# Side-chain swaps in a minibinder for an Enterococcus DUF4194 protein

A tyrosine lies among the hydrophobic side chains of a mostly helical site on this DUF4194 domain-containing protein from Enterococcus. The starting design, a 91-residue minibinder, reaches it with helices 3 and 4.

Target sequence: MNLAGNSQHFYLAYRHLEEKEQEQFAMLASRLLNHNFICRDHEKDKKNYYAILPNQKMFENYFSILNYEMIFDKTLGVIGLYPANSLNRLNLTKIQTIALLILRKIYFKRQHEISSMNKIVTTAEEIYQELLVTGLFENVIPKTEFKQIIQLFKRHNLCDYSGDLADLETVIIIQPAIIYVVSTETLEEVEQQIQKYERKEERVDEETDEDQID

Starting binder: MTKKEYLEKLEKKAEELKAVLEEAKESDEFDEGFGISPAALAANLKLLELAIDFVAETGDEDLERMEAAVRASEKMMEYAFFGDEEEEEEE

Computed backbone of the complex, before any changes:
């Protein structure tokens, strides 16, 4: 379907909604644009999740007009948006991307260990320590910057927590949206950079031990 | 309302949103200050531009289709600026 056809389908459906239903559609569409994801198992979003499902086609038509593809994962309870073009809505720095990869790694590892009834959790300390180990050896990440990274992820419904992140024992719930959030190209670029750093450090260590020069 | 009046209404809102987006490009802190992502604002501008094209292509006699496009744009803009932010902060 071309873009003009999707506009016609949306506006024809929209005009047949009662005013209260039109308002609910607009509120839910705005939530997706601002937060990217709606997760069934996030208690504040459960009502919104179930309000979108009966109107899935209408939301798909609307967002296709805006060049977004929609995710409907009924198994994991995730509704989300991807840009159809390569516009990255999360303009992530290198450290932010590494933090995202750490959350995703923890999520996949623990998904195998947890029954369907349990949330997948970590702590601020675990993420912070992994970030220090996995990131660049020469960077000391200020706790203020770490807090800002986790707040960014919460805003986009990739994780949730209560309380103050200054307390590193704070429990962080990793949302299933984490598996959908990233452009493959951005993650591959960061992973390649990490691999290059690891190879460079290994080569330097080997040269120092073996050559005994300088 | 006439087709011309619907187009004028949509075009006015698009001009206002363009001004907001231009201000956001000049400010590194716009997103934090307004609680709305520039991506969400840009998406709403695209929706306004598509609504303008839809109304322009709609026959002069089909006022119900034009009204639906205008109402959709108005509701989306209201919630982009005010809906989510109020609900989160007041609860």
């Amino acid at each position: 379907m071309n873009l003009a056809g999707n506009s016609q389908h949306f506006y024809l459906a929209y005009r047949h909604l009662e005013e209260k239903e039109q308002e609910q559609f607009a509120m839910l569409a705005s939530r997706l644009l601002n937060h990217n994801f709606i997760c069934r198992d996030h208690e504040k979003d459960k009502k919104n999740y179930y309000a979108i499902l009966p109107n899935q086609k209408m939301f798909e038509n609307y967002f296709s007009i805006l060049n977004y593809e929609m995710i409907f994962d009924k198994t994991l309870g995730v509704i989300g948006l991807y840009p159809a073009n390569s516009l990255n809505r999360l303009n992530l720095t290198k450290i932010q991307t590494i933090a995202l990869l750490i959350l995703r790694k923890i999520y996949f590892k623990r998904q195998h260990e947890i029954s369907s009834m349990n949330k997948i959790v970590t702590t601020a300390e675990e993420i912070y320590q992994e970030l220090l180990v996995t990131g660049l050896f020469e960077n000391v990440i200020p706790k203020t910057e770490f807090k800002q990274i986790i707040q960014l992820f919460k805003r986009h419904n990739l994780c949730d927590y209560s309380g103050d992140l200054a307390d590193l024992e704070t429990v962080i719930i990793i949302q299933p949206a984490i598996i959908y959030v990233v452009s493959t190209e951005t993650l591959e670029e960061v992973e390649q950079q990490i691999q290059k750093y690891e190879r460079k450090e290994e080569r330097v260590d080997e040269e120092t031990d073996e050559d005994q020069i300088d | 309302m006439t087709k011309k009046e619907y187009l004028e209404k949509l075009e006015k809102k698009a001009e206002e949103l363009k001004a907001v987006l231009e201000e956001a490009k000049e400010s590194d802190e716009f997103d934090e200050g307004f609680g709305i992502s520039p991506a969400a604002l840009a998406a709403n501008l695209k929706l306004l531009e598509l609504a303008i094209d839809f109304v322009a292509e709609t026959g002069d006699e089909d006022l119900e289709r034009m009204e639906a496009a205008v109402r959709a744009s108005e509701k989306m803009m209201e919630y982009a600026f005010f809906g989510d932010e109020e609900e989160e902060e007041e609860e």

All structures and outcomes here are computed predictions, untested by experiment. Each mutant is made from the best design so far, called the reference, and compared with it.

## S to I at position 37

The binder's loop residue S37 grazes target L33 and N34. Does the mutant with I here lose predicted affinity?

Yes, a great deal, and the reference stays. No reliable pose emerges. A branched, nonpolar side chain may suit this loop poorly beside the polar N34.

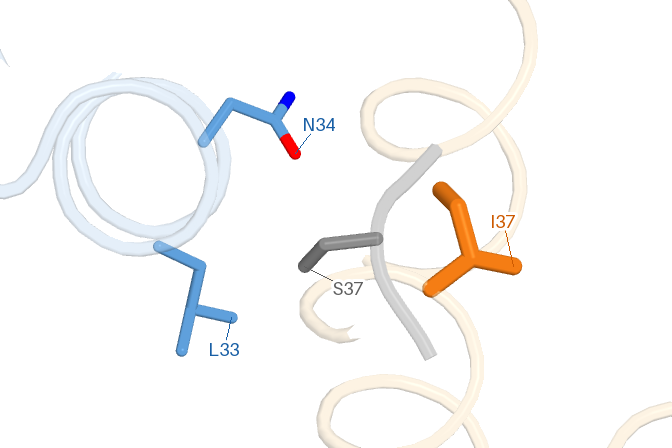
S to I at position 37 near target L33 and N34, with the old side chain gray, the new one orange and target residues blue. Here and below, any dashes link polar atoms that lie close in one sampled model; the text counts only contacts that most of the models share.

## A to L at position 69, G to E at position 83

The binder's A69, in helix 4, rests against target Y11, while its loop residue G83 has no steady contact. Are L and E here likely to reinforce the interaction?

No, it is likely left as is, and neither swap is kept. L69 reaches target S7, F10 and I65, and E83 hydrogen-bonds to target N34 and H35. The pose shifts and other contacts with Y11 and R15 disappear, perhaps cancelling the gains.

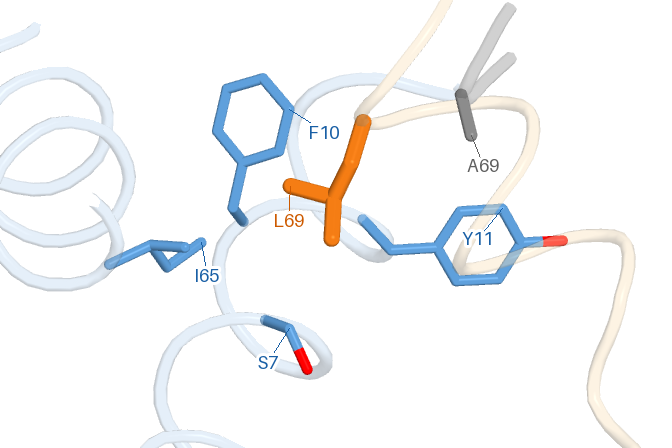
A to L at position 69, with target S7, F10, Y11 and I65.

## L to I at position 47

The binder's L47, in helix 3, lies against target Y62 and L66. If you tried I here, what would you anticipate?

A predicted decline in binding, so L stays. The mutant cannot be placed with confidence. Isoleucine is the same size but branches nearer the backbone, which may spoil the fit.

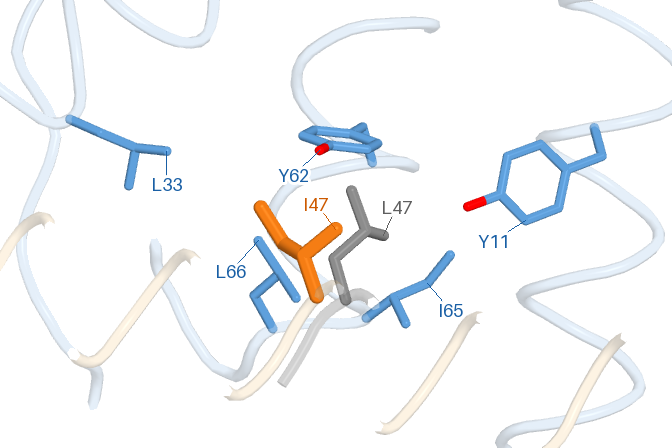
L to I at position 47, with target Y11, L33, Y62, I65 and L66.

## A to V at position 40, F to I at position 81

The binder's A40, in helix 3, only brushes target L33 and N34, and its loop residue F81 has no lasting contact. Hypothetically, would V and I here make binding worse or better?

Much worse, by prediction, and the pair is dropped. The pose becomes uncertain, and the sparse original contacts explain neither the loss nor which swap causes it.

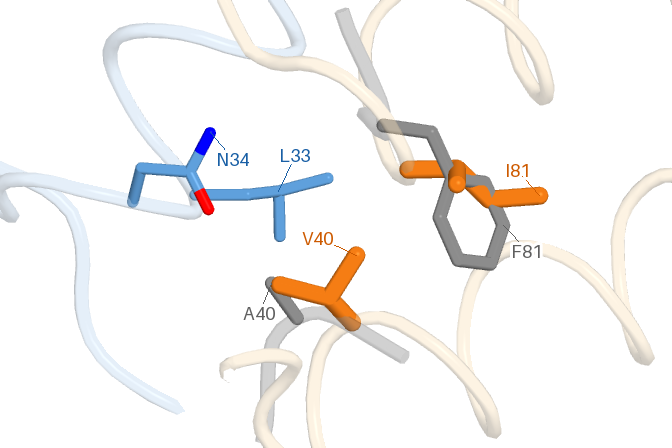
A to V at position 40 and F to I at position 81, with target L33 and N34.

## F to L at position 54

The binder's F54, in helix 3, leans on target Q8 and Y11. Does the mutant with L here lose affinity?

Yes, the predicted loss is large, so F stays. No dependable pose is found. Leucine probably cannot replace the ring's broad, flat surface.

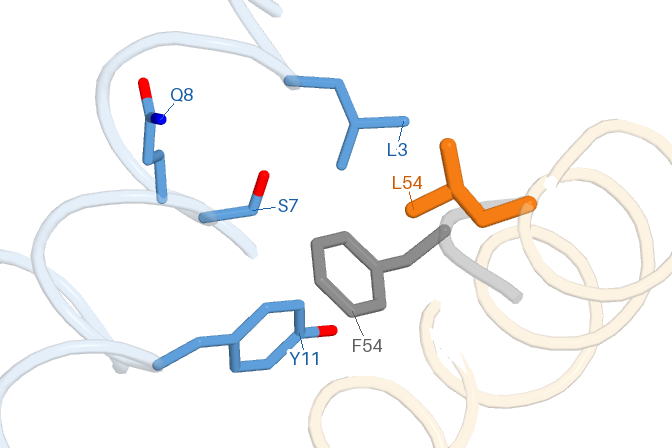
F to L at position 54, with target L3, S7, Q8 and Y11.

## K to A at position 75, Y to E at position 79

In helix 4, the binder's K75 skims target Y14 and A26. Its Y79 hydrogen-bonds to target E23, lies along E23, A26 and M27, and bonds through its backbone to S30. Are A and E here likely to reinforce the interaction?

No, it is likely badly undermined, and both are discarded. The complex has no convincing arrangement. Trading a ring for a negative charge near E23 is a plausible cause, though losing the lysine may contribute.

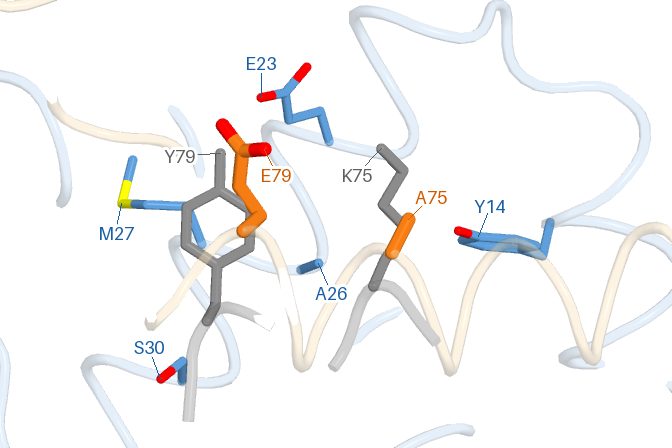
Y to E at position 79 and K to A at position 75, laid onto the earlier pose, with target Y14, E23, A26, M27 and S30.

## I to F at position 36, R to H at position 71

The binder's loop residue I36 hardly meets target N34, while its R71, in helix 4, hydrogen-bonds to target Q22. What would you anticipate from F and H here?

A decline in modelled binding, so the reference stands. The pose is unresolved. Histidine may be too short to reach Q22, but either swap could be responsible.

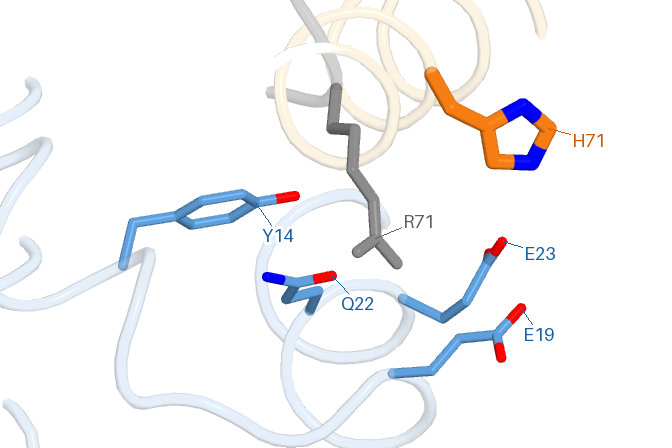
R to H at position 71, with target Y14, E19, Q22 and E23.

## L to M at position 47, A to L at position 69

The binder's L47 contacts target Y62 and L66, and its A69 contacts target Y11. Would M and L here make binding worse or better?

Better, by prediction, and this mutant becomes the reference. M47 keeps both partners and adds target I65, while L69 meets target S7, F10 and I65. The pose shifts, moving the binder's F54 from Y11 to L3 and letting its S37 hydrogen-bond to N34.

Flexible methionine may fit where isoleucine seemingly does not, and the two swaps probably fill the hydrophobic patch together. Neither is tested alone.

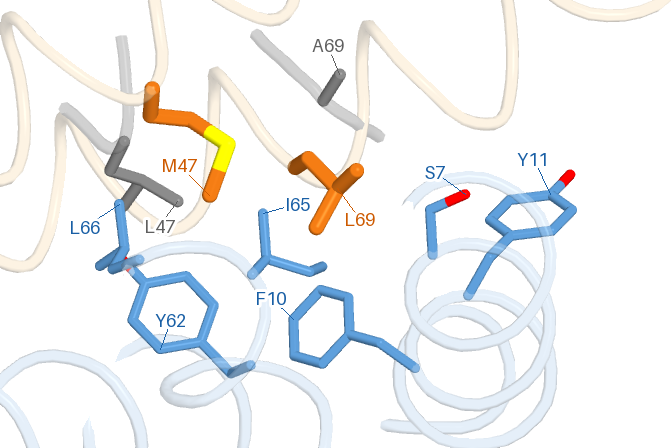
L to M at position 47 and A to L at position 69, with target S7, F10, Y11, Y62, I65 and L66.

## S to I at position 73, M to W at position 76

In helix 4, the binder's S73 hydrogen-bonds to target Y62, and its M76 nestles among target A26, A29, S30, L33 and Y62. Does the mutant with I and W here lose affinity?

Yes, the expected loss is severe, and neither is kept. No trustworthy pose results. Two larger side chains may overcrowd Y62.

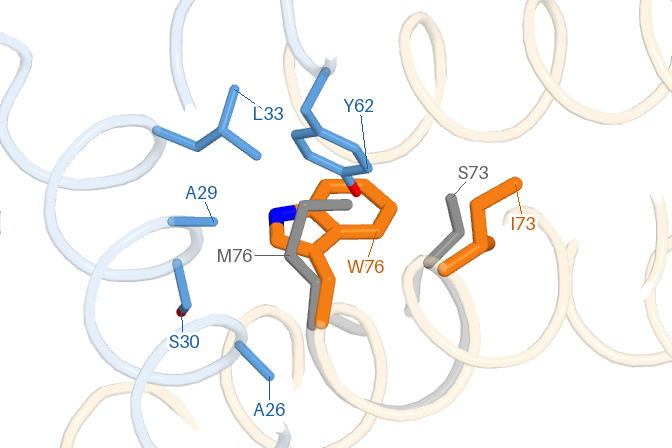
M to W at position 76 and S to I at position 73, with target A26, A29, S30, L33 and Y62.

## A to V at position 40

The binder's A40 now makes only glancing contact with target L33. Is V alone likely to reinforce the interaction?

Yes, it is likely reinforced, and the swap joins the reference. V40 settles against target S30 and L33, probably filling spare room. This casts suspicion on the earlier swap at position 81, although the reference has changed since then.

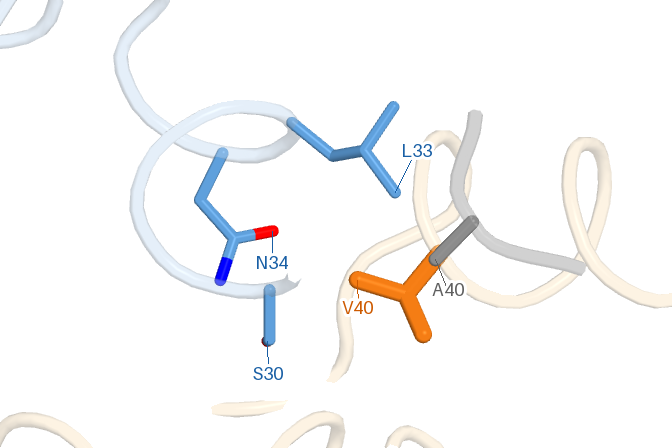
A to V at position 40, with target S30, L33 and N34.

## S to T at position 37, R to Y at position 65

The binder's S37 hydrogen-bonds to target N34, and its R65, in helix 4, lies against target Q8 and Y11. What would you anticipate from T and Y here?

Essentially no predicted change, so the reference stays. T37 keeps the bond, while Y65 adds contact with target S7 and a hydrogen bond to Q8. Losses elsewhere, including a salt bridge from the binder's K75 to target E23, may offset this.

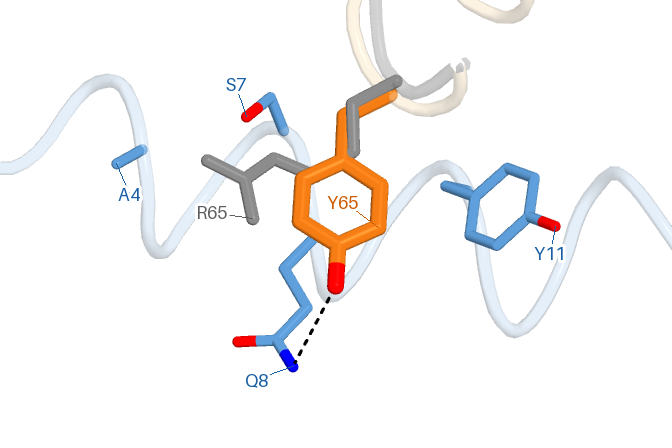
R to Y at position 65, with target A4, S7, Q8 and Y11.

## G to E at position 83

The binder's G83 still has no regular partner on the target. Would E alone make binding worse or better?

Better, according to the model, and it is carried forward. E83 forms a salt bridge with target R31, while the binder's D84 loses its own. Glutamate here may be better placed to meet that positive charge.

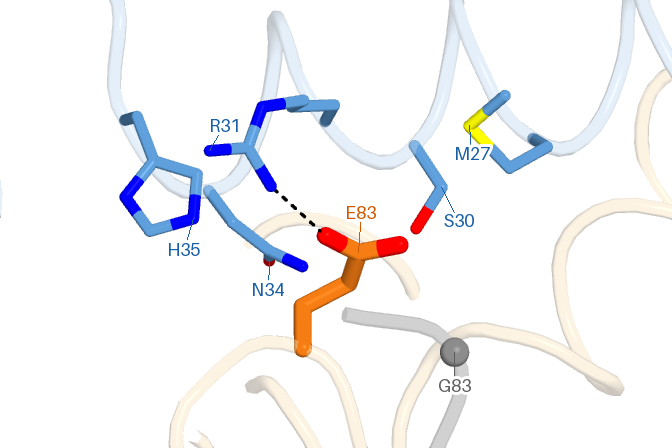
G to E at position 83, the old binder laid onto the new pose, with target M27, S30, R31, N34 and H35.

## M to W at position 76

The binder's M76 sits among target A26, A29, S30, L33 and Y62. Does the mutant with only W here lose affinity?

Yes, predicted affinity falls steeply, so M stays. W76 keeps all those neighbours and adds hydrogen bonds to S30 and Y62, although the binder's S73 loses its bond to Y62. The contacts do not explain so large a fall, but the rigid double ring may be too bulky.

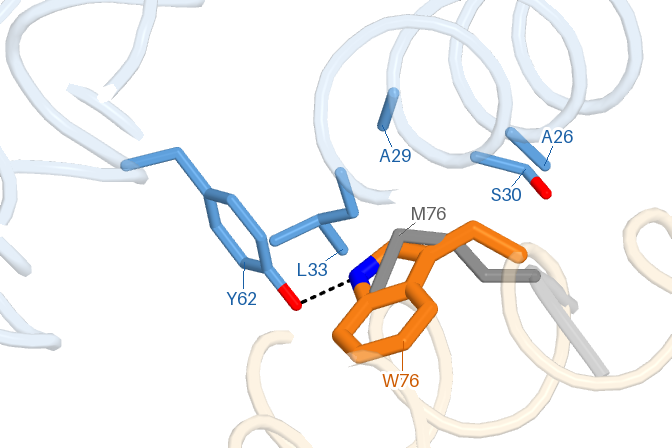
M to W at position 76, with target A26, A29, S30, L33 and Y62.

## R to M at position 65, S to A at position 73

The binder's R65 runs along target S7, Q8 and Y11, and its S73 hydrogen-bonds to target Y62. Are M and A here likely to reinforce the interaction?

Yes, it is likely reinforced, and both enter the reference. M65 keeps the same partners without a charge. A73 bonds to Y62 through its backbone, and the binder's L69 and A72 now touch that ring too. Alanine may let the helix sit closer, but the two swaps' effects cannot be separated.

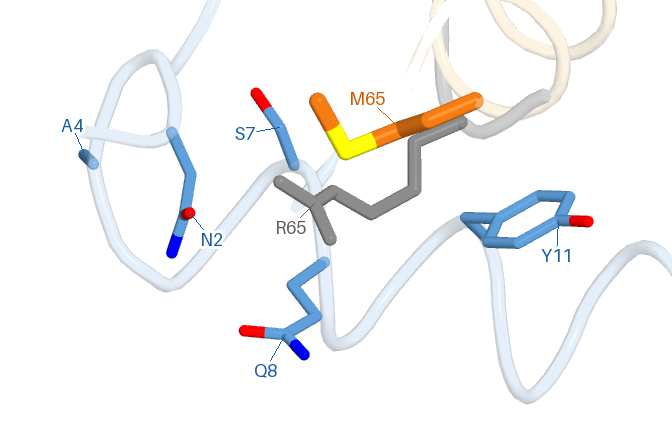
R to M at position 65, with target N2, A4, S7, Q8 and Y11.

## S to I at position 37, L to I at position 50

The binder's S37 hydrogen-bonds to target N34, and its L50, in helix 3, touches target I65. What would you anticipate from I at both?

A predicted decline, and the reference is retained. I50 adds target L3 and L66, but I37 has no steady contact, and the binder's D31 loses its salt bridge to target R155. Position 37 is the likelier cause, since isoleucine there also fares poorly alone.

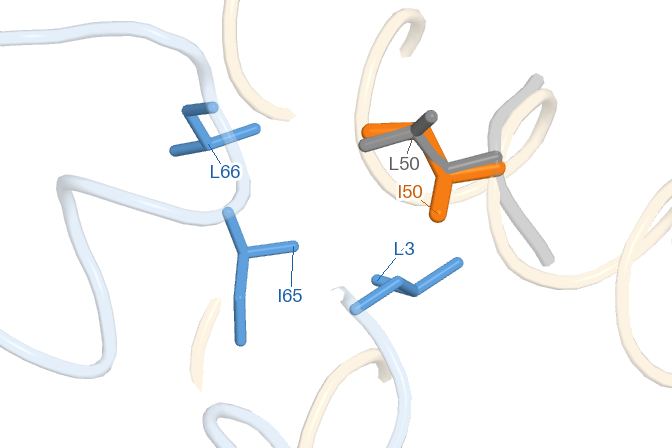
L to I at position 50, with target L3, I65 and L66.

## What this target wants from a binder

The best design carries V40, M47, M65, L69, A73 and E83. Its modelled interface is confident, and it is predicted to bind far better than the start.

Final binder: MTKKEYLEKLEKKAEELKAVLEEAKESDEFDEGFGISPAVLAANLKMLELAIDFVAETGDEDLEMMEALVRAAEKMMEYAFFEDEEEEEEE

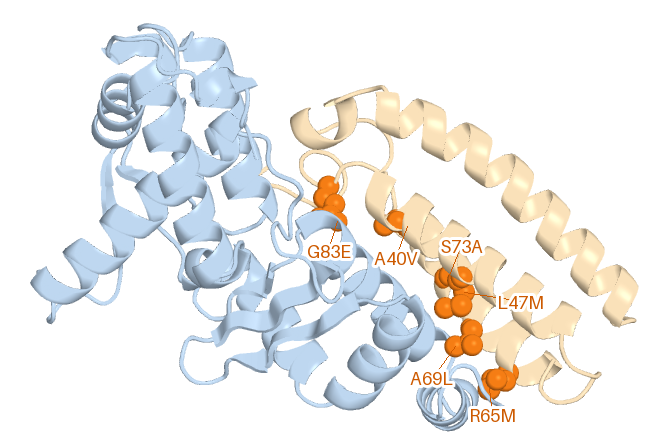
The final complex, with the target pale blue, the binder pale orange and the side chains that differ from the start as orange spheres.

The predictions favor a closely fitted hydrophobic centre. The binder's M47, L69 and M76 surround target Y62, with small alanines at 72 and 73. Its V40 covers target L33, its M65 lies along target S7, Q8 and Y11, and aromatic F54 meets target L3.

Around that centre they favor matched polar partners: a small hydroxyl at binder position 37 for target N34, acids at 31 and 83 for target R155 and R31, and the binder's K75 and Y79 facing target E23.

They disfavor isoleucine at binder positions 37 and 47, leucine at 54, tryptophan at 76, and the pairing of alanine at 75 with glutamate at 79. Extra contacts alone do not ensure better predicted binding, and shape appears to matter as much as hydrophobicity.